# Shaping a nanobody against an HPr domain-containing protein

The starting design is a 118-residue nanobody that sits against a largely helical face of its target, an HPr domain-containing protein from Bacillaceae.

Target sequence: MDNKLTFQLKVESQLRIDQVIKINQLSKSYDGKISLLTKNNSIINTANLPSLITYLLTVKNGHVLNINIEGPFPQLKQYDLEQICSSAVVRKSHPALQPAMKVKIQ

Starting nanobody: ELQLVESGGGLVQAGGSLTVSCAASGFTVRNSIMHWSRQAPGKERELVATIFPDGGTVYADTVKGRFTISRDNAKNTLYLQMNSLKPEDTAMYYCARIEEGPPTKEYWGQGTQVTVSG

The two are predicted to dock like this:
């Protein structure tokens, strides 16, 4: 199912490099596109690791990431991103509805 | 076979300077995304500075203007020059290599301790 999903994710503290790497891995394994929309109307493809590191390294605490997902099952990718960042709005309440039957996507 | 060995840490007075080094073997520093990260006691590891294969660099806001990441490709060595040191810079400093691919992987050294007094 090809869908488009745009949402915001608040980053409470600077993302660690291991989180940035997991976002990149998720993006590279996805049959679609995960992008960050900057306030200067720039688009950063999260599969481009240098651009991702540069942007996320300079993001201040409390910054809101504007995320666009285009491809199959974008709500599953939103869930995966929220888990990686751990600073998502509902970090602790999500696990009860996790799709336990989904295969891990590389 | 891949190794990252940090050195050069020590005790320094606030306002002072220190350079830490990372000798690499098993891969070419010039062709890799390399970074320094640090971890203070009781805190999570944070990214400090990155140098890309094309020579571009990026720094965390907390160190920008005070720290310089560089490399000596002939010696296959990564450096972090730290100036205007503050007590808040006290941490274990780690050299790391990021290998892109499916999957993207990260390799770490053992770290070198930097302690800023005053």
């Amino acid at each position: 199912m090809d869908n488009k999903l745009t949402f915001q994710l608040k980053v409470e503290s600077q993302l660690r490099i291991d989180q940035v790497i997991k976002i990149n891995q998720l993006s590279k394994s996805y049959d679609g596109k995960i992008s960050l929309l900057t306030k200067n109307n720039s688009i950063i493809n999260t599969a481009n690791l240098p651009s991702l590191i540069t942007y996320l390294l300079t993001v201040k605490n409390g910054h809101v990431l504007n995320i666009n997902i285009e491809g199959p099952f974008p709500q599953l990718k939103q869930y995966d991103l929220e888990q990686i960042c751990s600073s998502a709005v509902v970090r602790k309440s999500h696990p009860a509805l996790q799709p336990a039957m989904k295969v891990k996507i590389q | 076979e891949l190794q990252l060995v940090e050195s050069g840490g020590g005790l320094v007075q606030a306002g002072g300077s220190l350079t830490v080094s990372c000798a690499a073997s098993g891969f070419t520093v010039r062709n890799s995304i390399m970074h320094w990260s640090r971890q203070a006691p009781g805190k999570e590891r944070e990214l400090v500075a990155t140098i890309f294969p094309d020579g571009g660099t990026v720094y965390a806001d907390t160190v920008k203007g005070r720290f310089t990441i560089s490399r000596d490709n002939a010696k296959n060595t990564l450096y972090l020059q730290m100036n205007s040191l503050k007590p808040e810079d006290t941490a274990m400093y780690y050299c790391a290599r990021i290998e892109e691919g499916p999957p993207t992987k990260e390799y770490w050294g053992q770290g070198t301790q930097v302690t800023v007094s005053g």

All structures and binding effects here are computed, not measured. Residues are numbered sequentially along each chain, without an antibody numbering scheme.

The binder's CDR3 loop lays Ile98 and Glu106 against target Ile17 and Ile21, while its Glu100 forms a salt bridge with target Lys28 and its Thr104 makes hydrogen bonds nearby. In CDR2, Thr50, Phe52 and Val58 cover target Pro50, Ile53, Thr54 and Leu57. In CDR1, Ile33 meets target Leu49 and His35 meets target Ile17. The framework adds packing through Leu47 and Trp108, and salt bridges from Glu44 and Asp61 to target Arg16 and Lys60, respectively.

## Trial 1

What happens with tyrosine in place of Phe52 and serine in place of Thr104?

The variant ranks far worse than the start, which remains the running best. Phe52 lay against target Pro50 and Ile53, and Thr104 against target Ile21. The mutations add a hydroxyl and remove a methyl group, but no reliable pose emerges to show which matters.

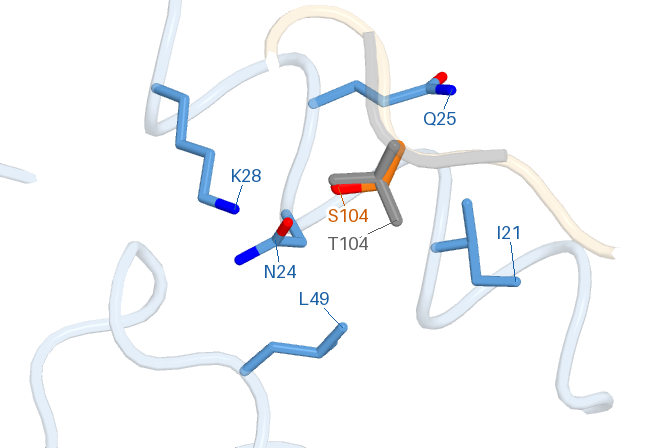
Serine (orange) in place of Thr104 (gray), overlaid on the earlier pose, with target Ile21, Asn24, Gln25 and Lys28 in blue. The close-ups each come from a single predicted structure, whose polar contacts are dashed; the text counts only contacts that most of the models share.

## Trial 2

How does methionine in place of Tyr59 fare in CDR2?

It ranks about level with the running best and is not kept. Tyrosine grazes target Leu57 and Thr58, and methionine grazes only Leu57, suggesting that this position contributes little packing.

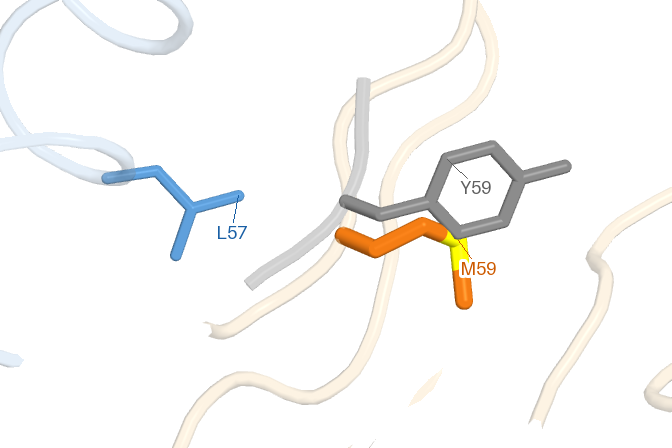
Methionine in place of Tyr59, beside target Leu57.

## Trial 3

What does isoleucine in place of Thr104 do?

It comes out behind in the prediction. Threonine hydrogen-bonds to target Asn24 and Lys28. Isoleucine gives up those bonds and, in a shifted pose, rests against target Ile21, Asn24 and Gln25, keeping the backbone hydrogen bond to Gln25. Its extra bulk may be hard to accommodate.

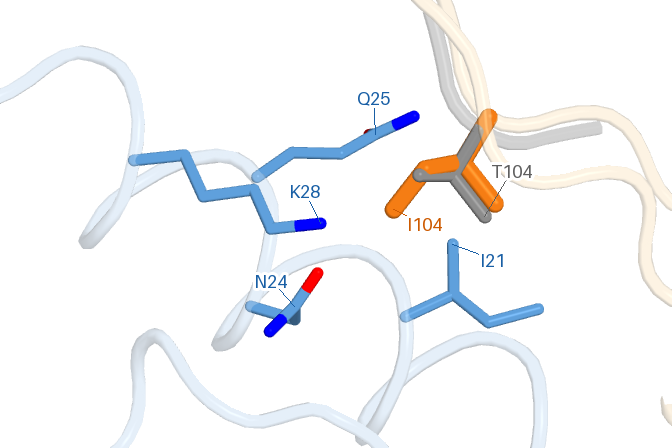
Isoleucine in place of Thr104 in the new pose, with target Ile21, Asn24, Gln25 and Lys28.

## Trial 4

What follows from glutamate in place of Ile98 and phenylalanine in place of Glu106?

The pair ranks far worse. Both original residues contact target Ile17 and Ile21, and the variant cannot be placed with confidence. A new charge against these hydrophobic residues could be costly, as could a rigid ring, but the trial does not separate them.

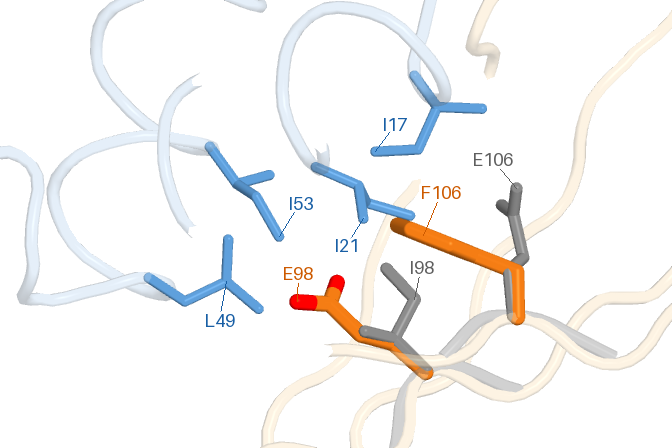
Glutamate in place of Ile98 and phenylalanine in place of Glu106, overlaid on the earlier pose near target Ile17 and Ile21.

## Trial 5

Where does a design with asparagine in place of Val58 and tryptophan in place of Glu106 rank?

It falls far behind in the prediction. Val58 covered target Thr54 and Leu57, and Glu106 covered target Ile17 and Ile21. Added polarity at the first site or bulk at the second may be responsible, though the new pose is too uncertain to tell.

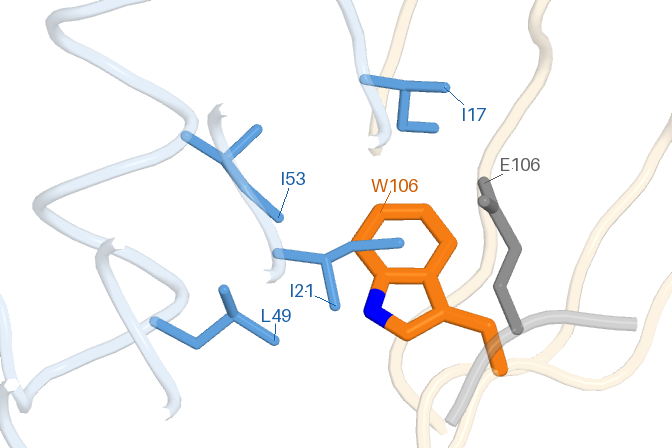
Tryptophan in place of Glu106, with target Ile17, Ile21, Leu49 and Ile53.

## Trial 6

What if CDR3 carries arginine in place of Glu100 and leucine in place of Pro103?

The design ranks far worse. Glu100 paired with target Lys28, whereas Pro103 only brushed target Gln25. Arginine would bring like charges together, a plausible penalty, but there is no dependable pose and leucine may share the blame.

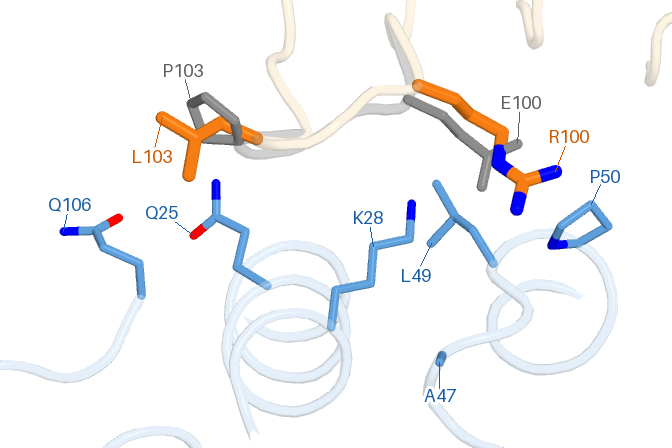
Arginine in place of Glu100 and leucine in place of Pro103, overlaid on the earlier pose near target Gln25, Lys28 and Leu49.

## Trial 7

How do asparagine in place of Pro103 and leucine in place of Thr104 fare together?

They come out far behind in the prediction, with no trustworthy pose. The original residues sit by target Gln25, with Thr104 also against target Ile21. Losing proline may loosen the loop, and leucine may crowd the site.

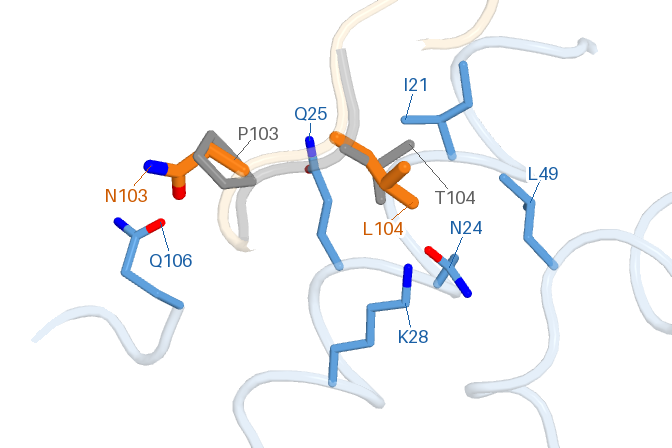
Asparagine in place of Pro103 and leucine in place of Thr104, overlaid on the earlier pose near target Ile21, Asn24, Gln25 and Lys28.

## Trial 8

What comes of isoleucine in place of Phe52 and leucine in place of Pro103?

This variant ranks worse. Ile52 keeps phenylalanine's contact with target Pro50 but loses target Ile53, while Leu103, like proline, skims target Gln25. The pose shifts: binder Ile33 picks up target Ile53, but the framework salt bridges to target Arg16 and Lys60 break. Losing the ring may matter, although neither mutation is tested alone.

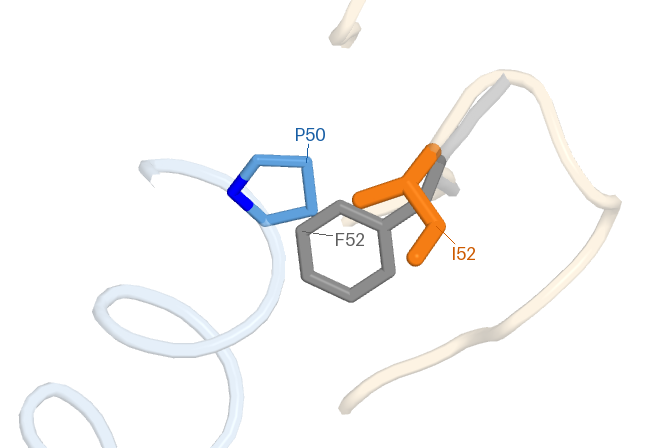
Isoleucine in place of Phe52 in the new pose, beside target Pro50.

## Trial 9

What is the effect of glycine in place of Glu106?

The prediction puts it far behind. Glycine removes the side chain that lay on target Ile17 and Ile21, and no convincing pose remains. Glutamate's carbon stem probably supplies useful packing, and glycine may also make the loop too flexible.

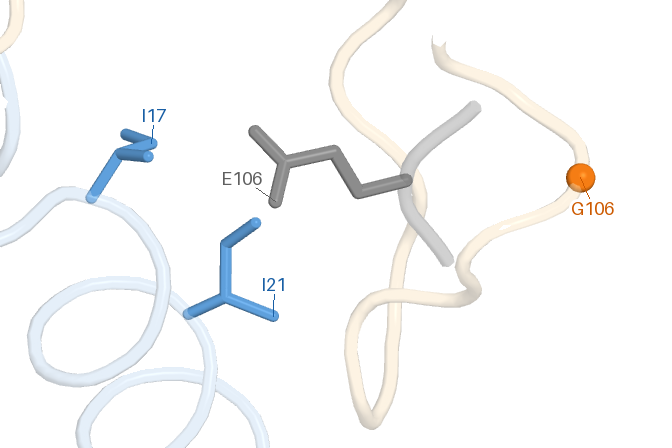
Glycine in place of Glu106, overlaid on the earlier pose with target Ile17 and Ile21.

## Trial 10

How does tyrosine in place of Glu106 compare?

It ranks worse than the running best. Tyrosine keeps target Ile17 but leaves Ile21, reaching target Leu97 and forming a backbone-to-backbone hydrogen bond with target Gln98. In the shifted pose, binder Gln3 and Tyr107 meet target Lys102 and Gln98, while binder Ile33 loses target Leu49. The ring seems to fit the original site poorly.

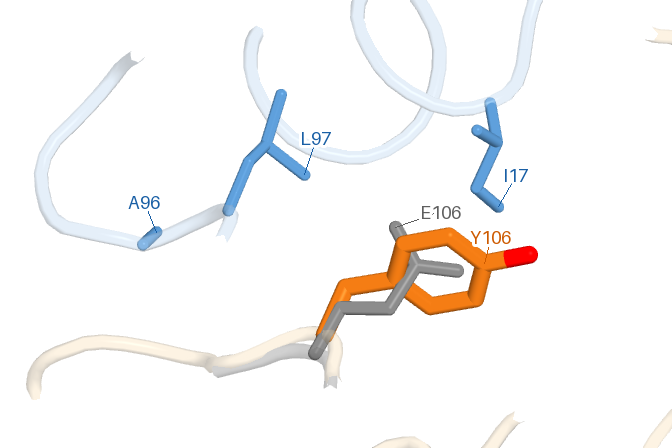
Tyrosine in place of Glu106 in the new pose, with target Ile17, Ala96 and Leu97.

## Trial 11

What results from lysine in place of Thr57 and valine in place of Thr104?

The ranking is essentially unchanged, so the start remains the running best. Position 57 in CDR2 makes no lasting target contact either way. Valine lies against target Ile21 and Gln25 and keeps the backbone hydrogen bond, suggesting that threonine's bonds to target Asn24 and Lys28 are dispensable when the replacement is similar in size.

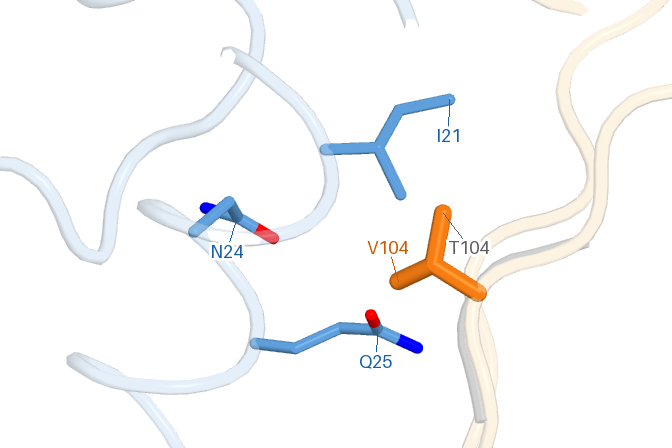
Valine in place of Thr104 in the new pose, with target Ile21, Asn24 and Gln25.

## Trial 12

What happens with threonine in place of Tyr59 and valine in place of Glu100?

The pair comes out behind in the prediction. The binder adopts a different pose, where Thr59 and Val100 merely brush target Gln78 and Leu76, respectively. Glu100's salt bridge to target Lys28 and contact with target Leu49 are gone. They may help orient the binder, though either mutation could cause the move.

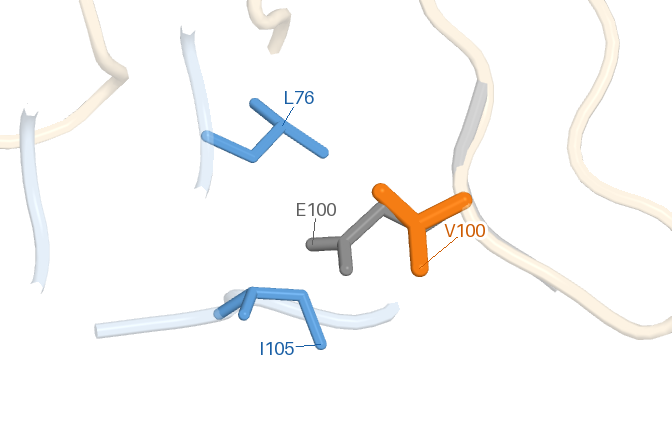
Valine in place of Glu100 in the new pose, with target Leu76 and Ile105.

## Trial 13

How does the design fare with valine in place of Thr104 and leucine in place of Glu106?

It ranks better and becomes the running best, carrying both mutations forward. Val104 makes the same contacts as in trial 11. Leu106 retains target Ile17 and Ile21 and adds target Asp18, while binder Leu47 gains packing and a backbone hydrogen bond with target Gln14.

Leucine plausibly suits the hydrophobic patch and removes a negative charge near target Asp18. Valine's level showing in trial 11 points toward leucine as the source of the gain, but no variant isolates it.

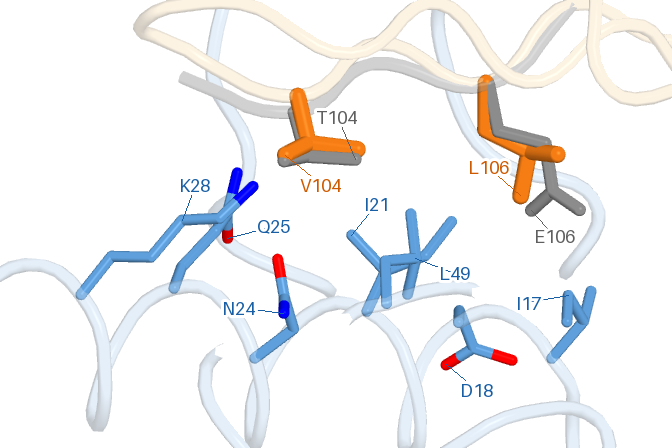
Valine in place of Thr104 and leucine in place of Glu106 in the new pose, with target Ile17, Asp18, Ile21 and Gln25.

## Trial 14

What does phenylalanine in place of Leu106 do?

It ranks far worse than the new running best. Leucine fits against target Ile17, Asp18 and Ile21, whereas phenylalanine yields no reliable pose. Both are hydrophobic, so size and shape appear to matter here.

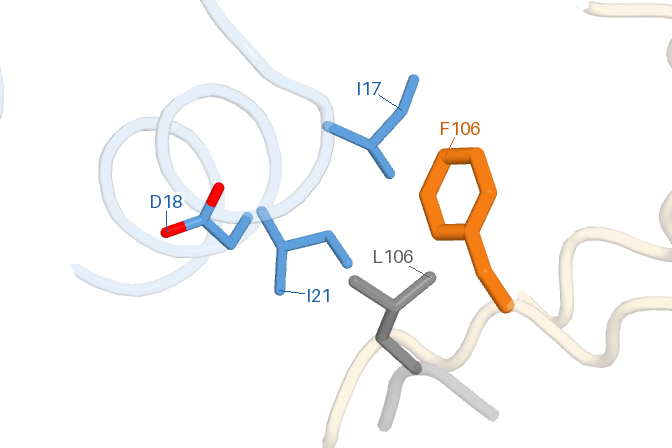
Phenylalanine in place of Leu106, with target Ile17, Asp18 and Ile21.

## Trial 15

What is the effect of aspartate in place of Glu100?

It comes out ahead in the prediction and joins the running best. Aspartate preserves the salt bridge to target Lys28 and the contact with target Leu49, and the backbone of binder Gly101 now hydrogen-bonds to that lysine. The shorter side chain may draw the loop closer.

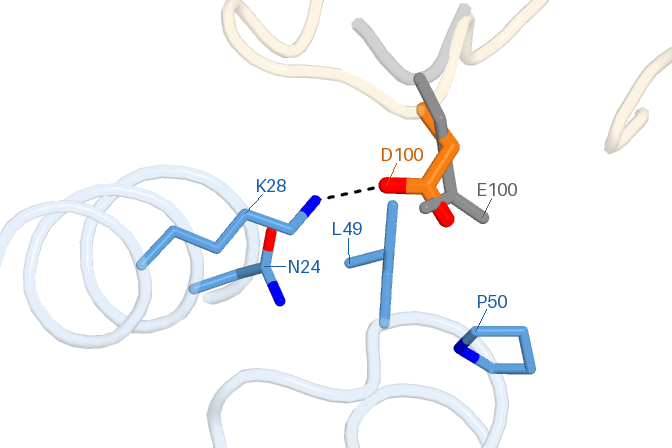
Aspartate in place of Glu100, with target Asn24, Lys28, Leu49 and Pro50.

## Trial 16

Where does asparagine in place of Val104 rank?

It roughly ties with the running best, so valine stays. Valine now touches target Ile21, Gln25 and Leu49. Asparagine packs only against Ile21, but hydrogen-bonds to that residue's backbone, to target Asn24 and Lys28, and through its own backbone to Gln25. These bonds may just offset the lost packing and the cost of shedding water.

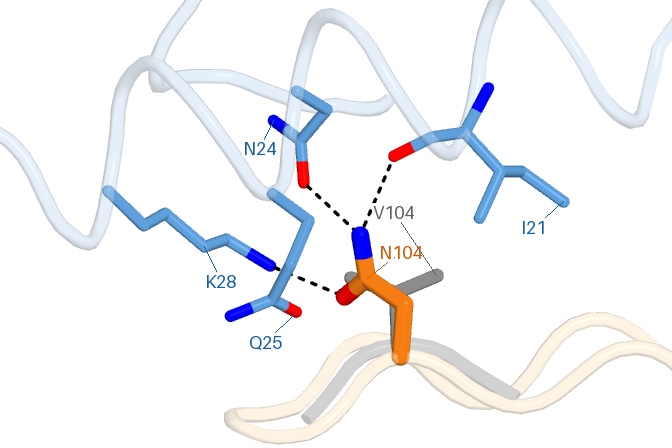
Asparagine in place of Val104 in the new pose, with target Ile21, Asn24, Gln25 and Lys28.

## Trial 17

How does tyrosine in place of Phe52 fare alone?

It lands behind in the prediction. Tyrosine stays on target Pro50 and hydrogen-bonds to its backbone, as well as to the backbone and side chain of target Thr54. However, it loses target Ile53, and binder Ile98 loses target Ile21. The hydrophobic packing seems worth more than the new bonds.

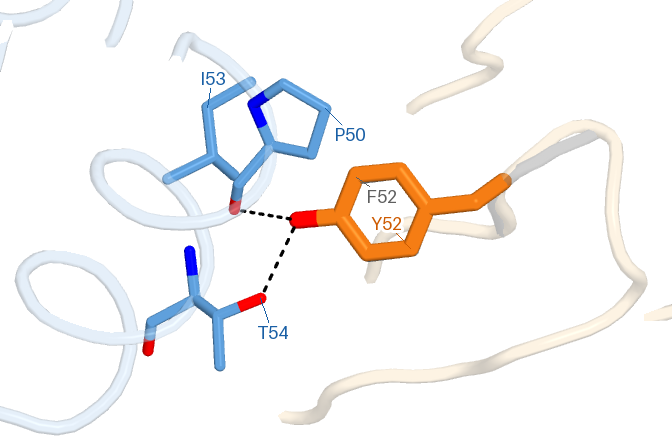
Tyrosine in place of Phe52 in the new pose, with target Pro50, Ile53 and Thr54.

## Trial 18

What comes of arginine in place of Phe52?

The variant ranks far worse. Arginine hydrogen-bonds to target Thr54 but gives up the packing against target Pro50 and Ile53. As the pose shifts, binder Leu47 and Ile98 stop packing against target Gln14 and Ile21, and binder Gly101 loses its bond to target Lys28. A flexible, charged chain appears a poor match for this nonpolar patch.

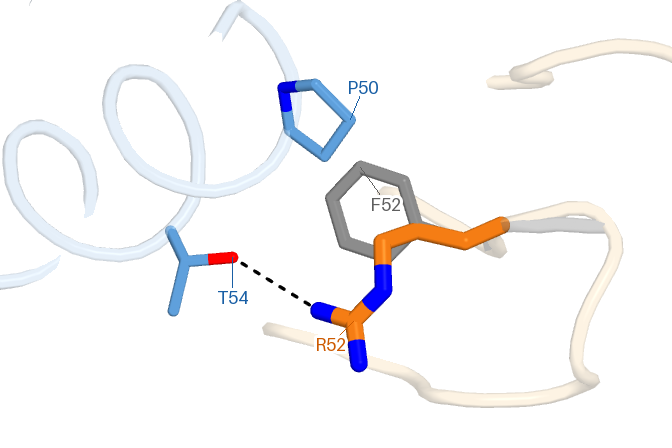
Arginine in place of Phe52 in the new pose, with target Pro50 and Thr54.

## Trial 19

What follows from arginine in place of Gly56 and glutamate in place of Pro103?

The pair comes out ahead in the prediction, and both are kept. In CDR2, Gly56 had no lasting target contact, and Arg56 only grazes target Pro50 and Thr54. Glu103 brushes target Gln25 as proline did. These light contacts do not explain the gain, and neither mutation can be credited alone.

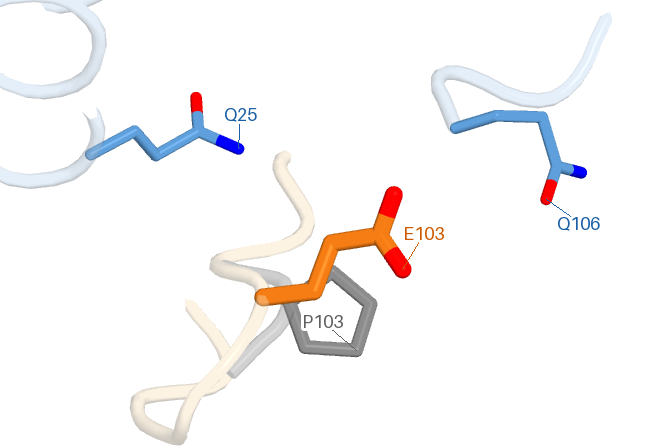
Glutamate in place of Pro103 in the new pose, with target Gln25 and Gln106.

## The final design and what the target wants

The best design overall comes from trial 19. It differs from the start by Arg56, Asp100, Glu103, Val104 and Leu106, ranks far better, and has a confidently predicted interface.

Final nanobody: ELQLVESGGGLVQAGGSLTVSCAASGFTVRNSIMHWSRQAPGKERELVATIFPDGRTVYADTVKGRFTISRDNAKNTLYLQMNSLKPEDTAMYYCARIEDGPEVKLYWGQGTQVTVSG

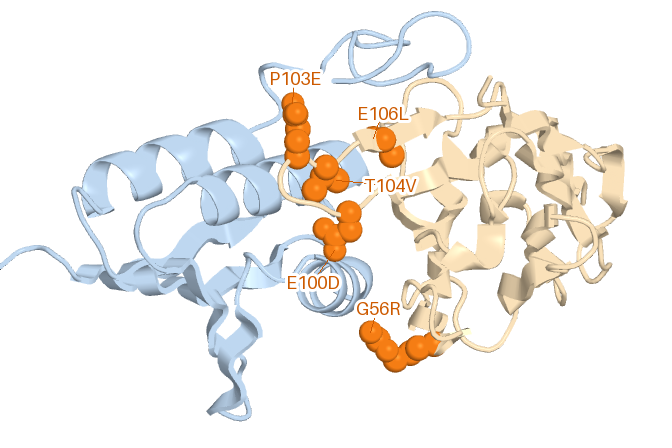
The final complex, with the target pale blue, the binder pale orange and the side chains that differ from the start as orange spheres.

The predictions favor a binder that covers target Ile17 and Ile21 with medium-sized aliphatic side chains, here Ile98 and Leu106, supported by binder His35, Leu47 and Trp108. Over target Pro50 and Ile53, they favor phenylalanine at binder position 52, with Thr50 and Val58 extending the packing along that helix.

Around this core, they favor an acid at binder position 100, preferably aspartate, facing target Lys28, while binder Glu44 retains its salt bridge to target Arg16. Binder position 104 appears to need a compact side chain, whether polar or not. Arg56 and Glu103 are favored together at the binder's rim, for reasons that remain unclear.

On the binder, the predictions argue against glycine or aromatic rings at 106, tyrosine or arginine at 52, and isoleucine at 104. Losing the acid at 100, or making 58 or 98 polar, also looks risky, though that evidence comes only from paired mutations.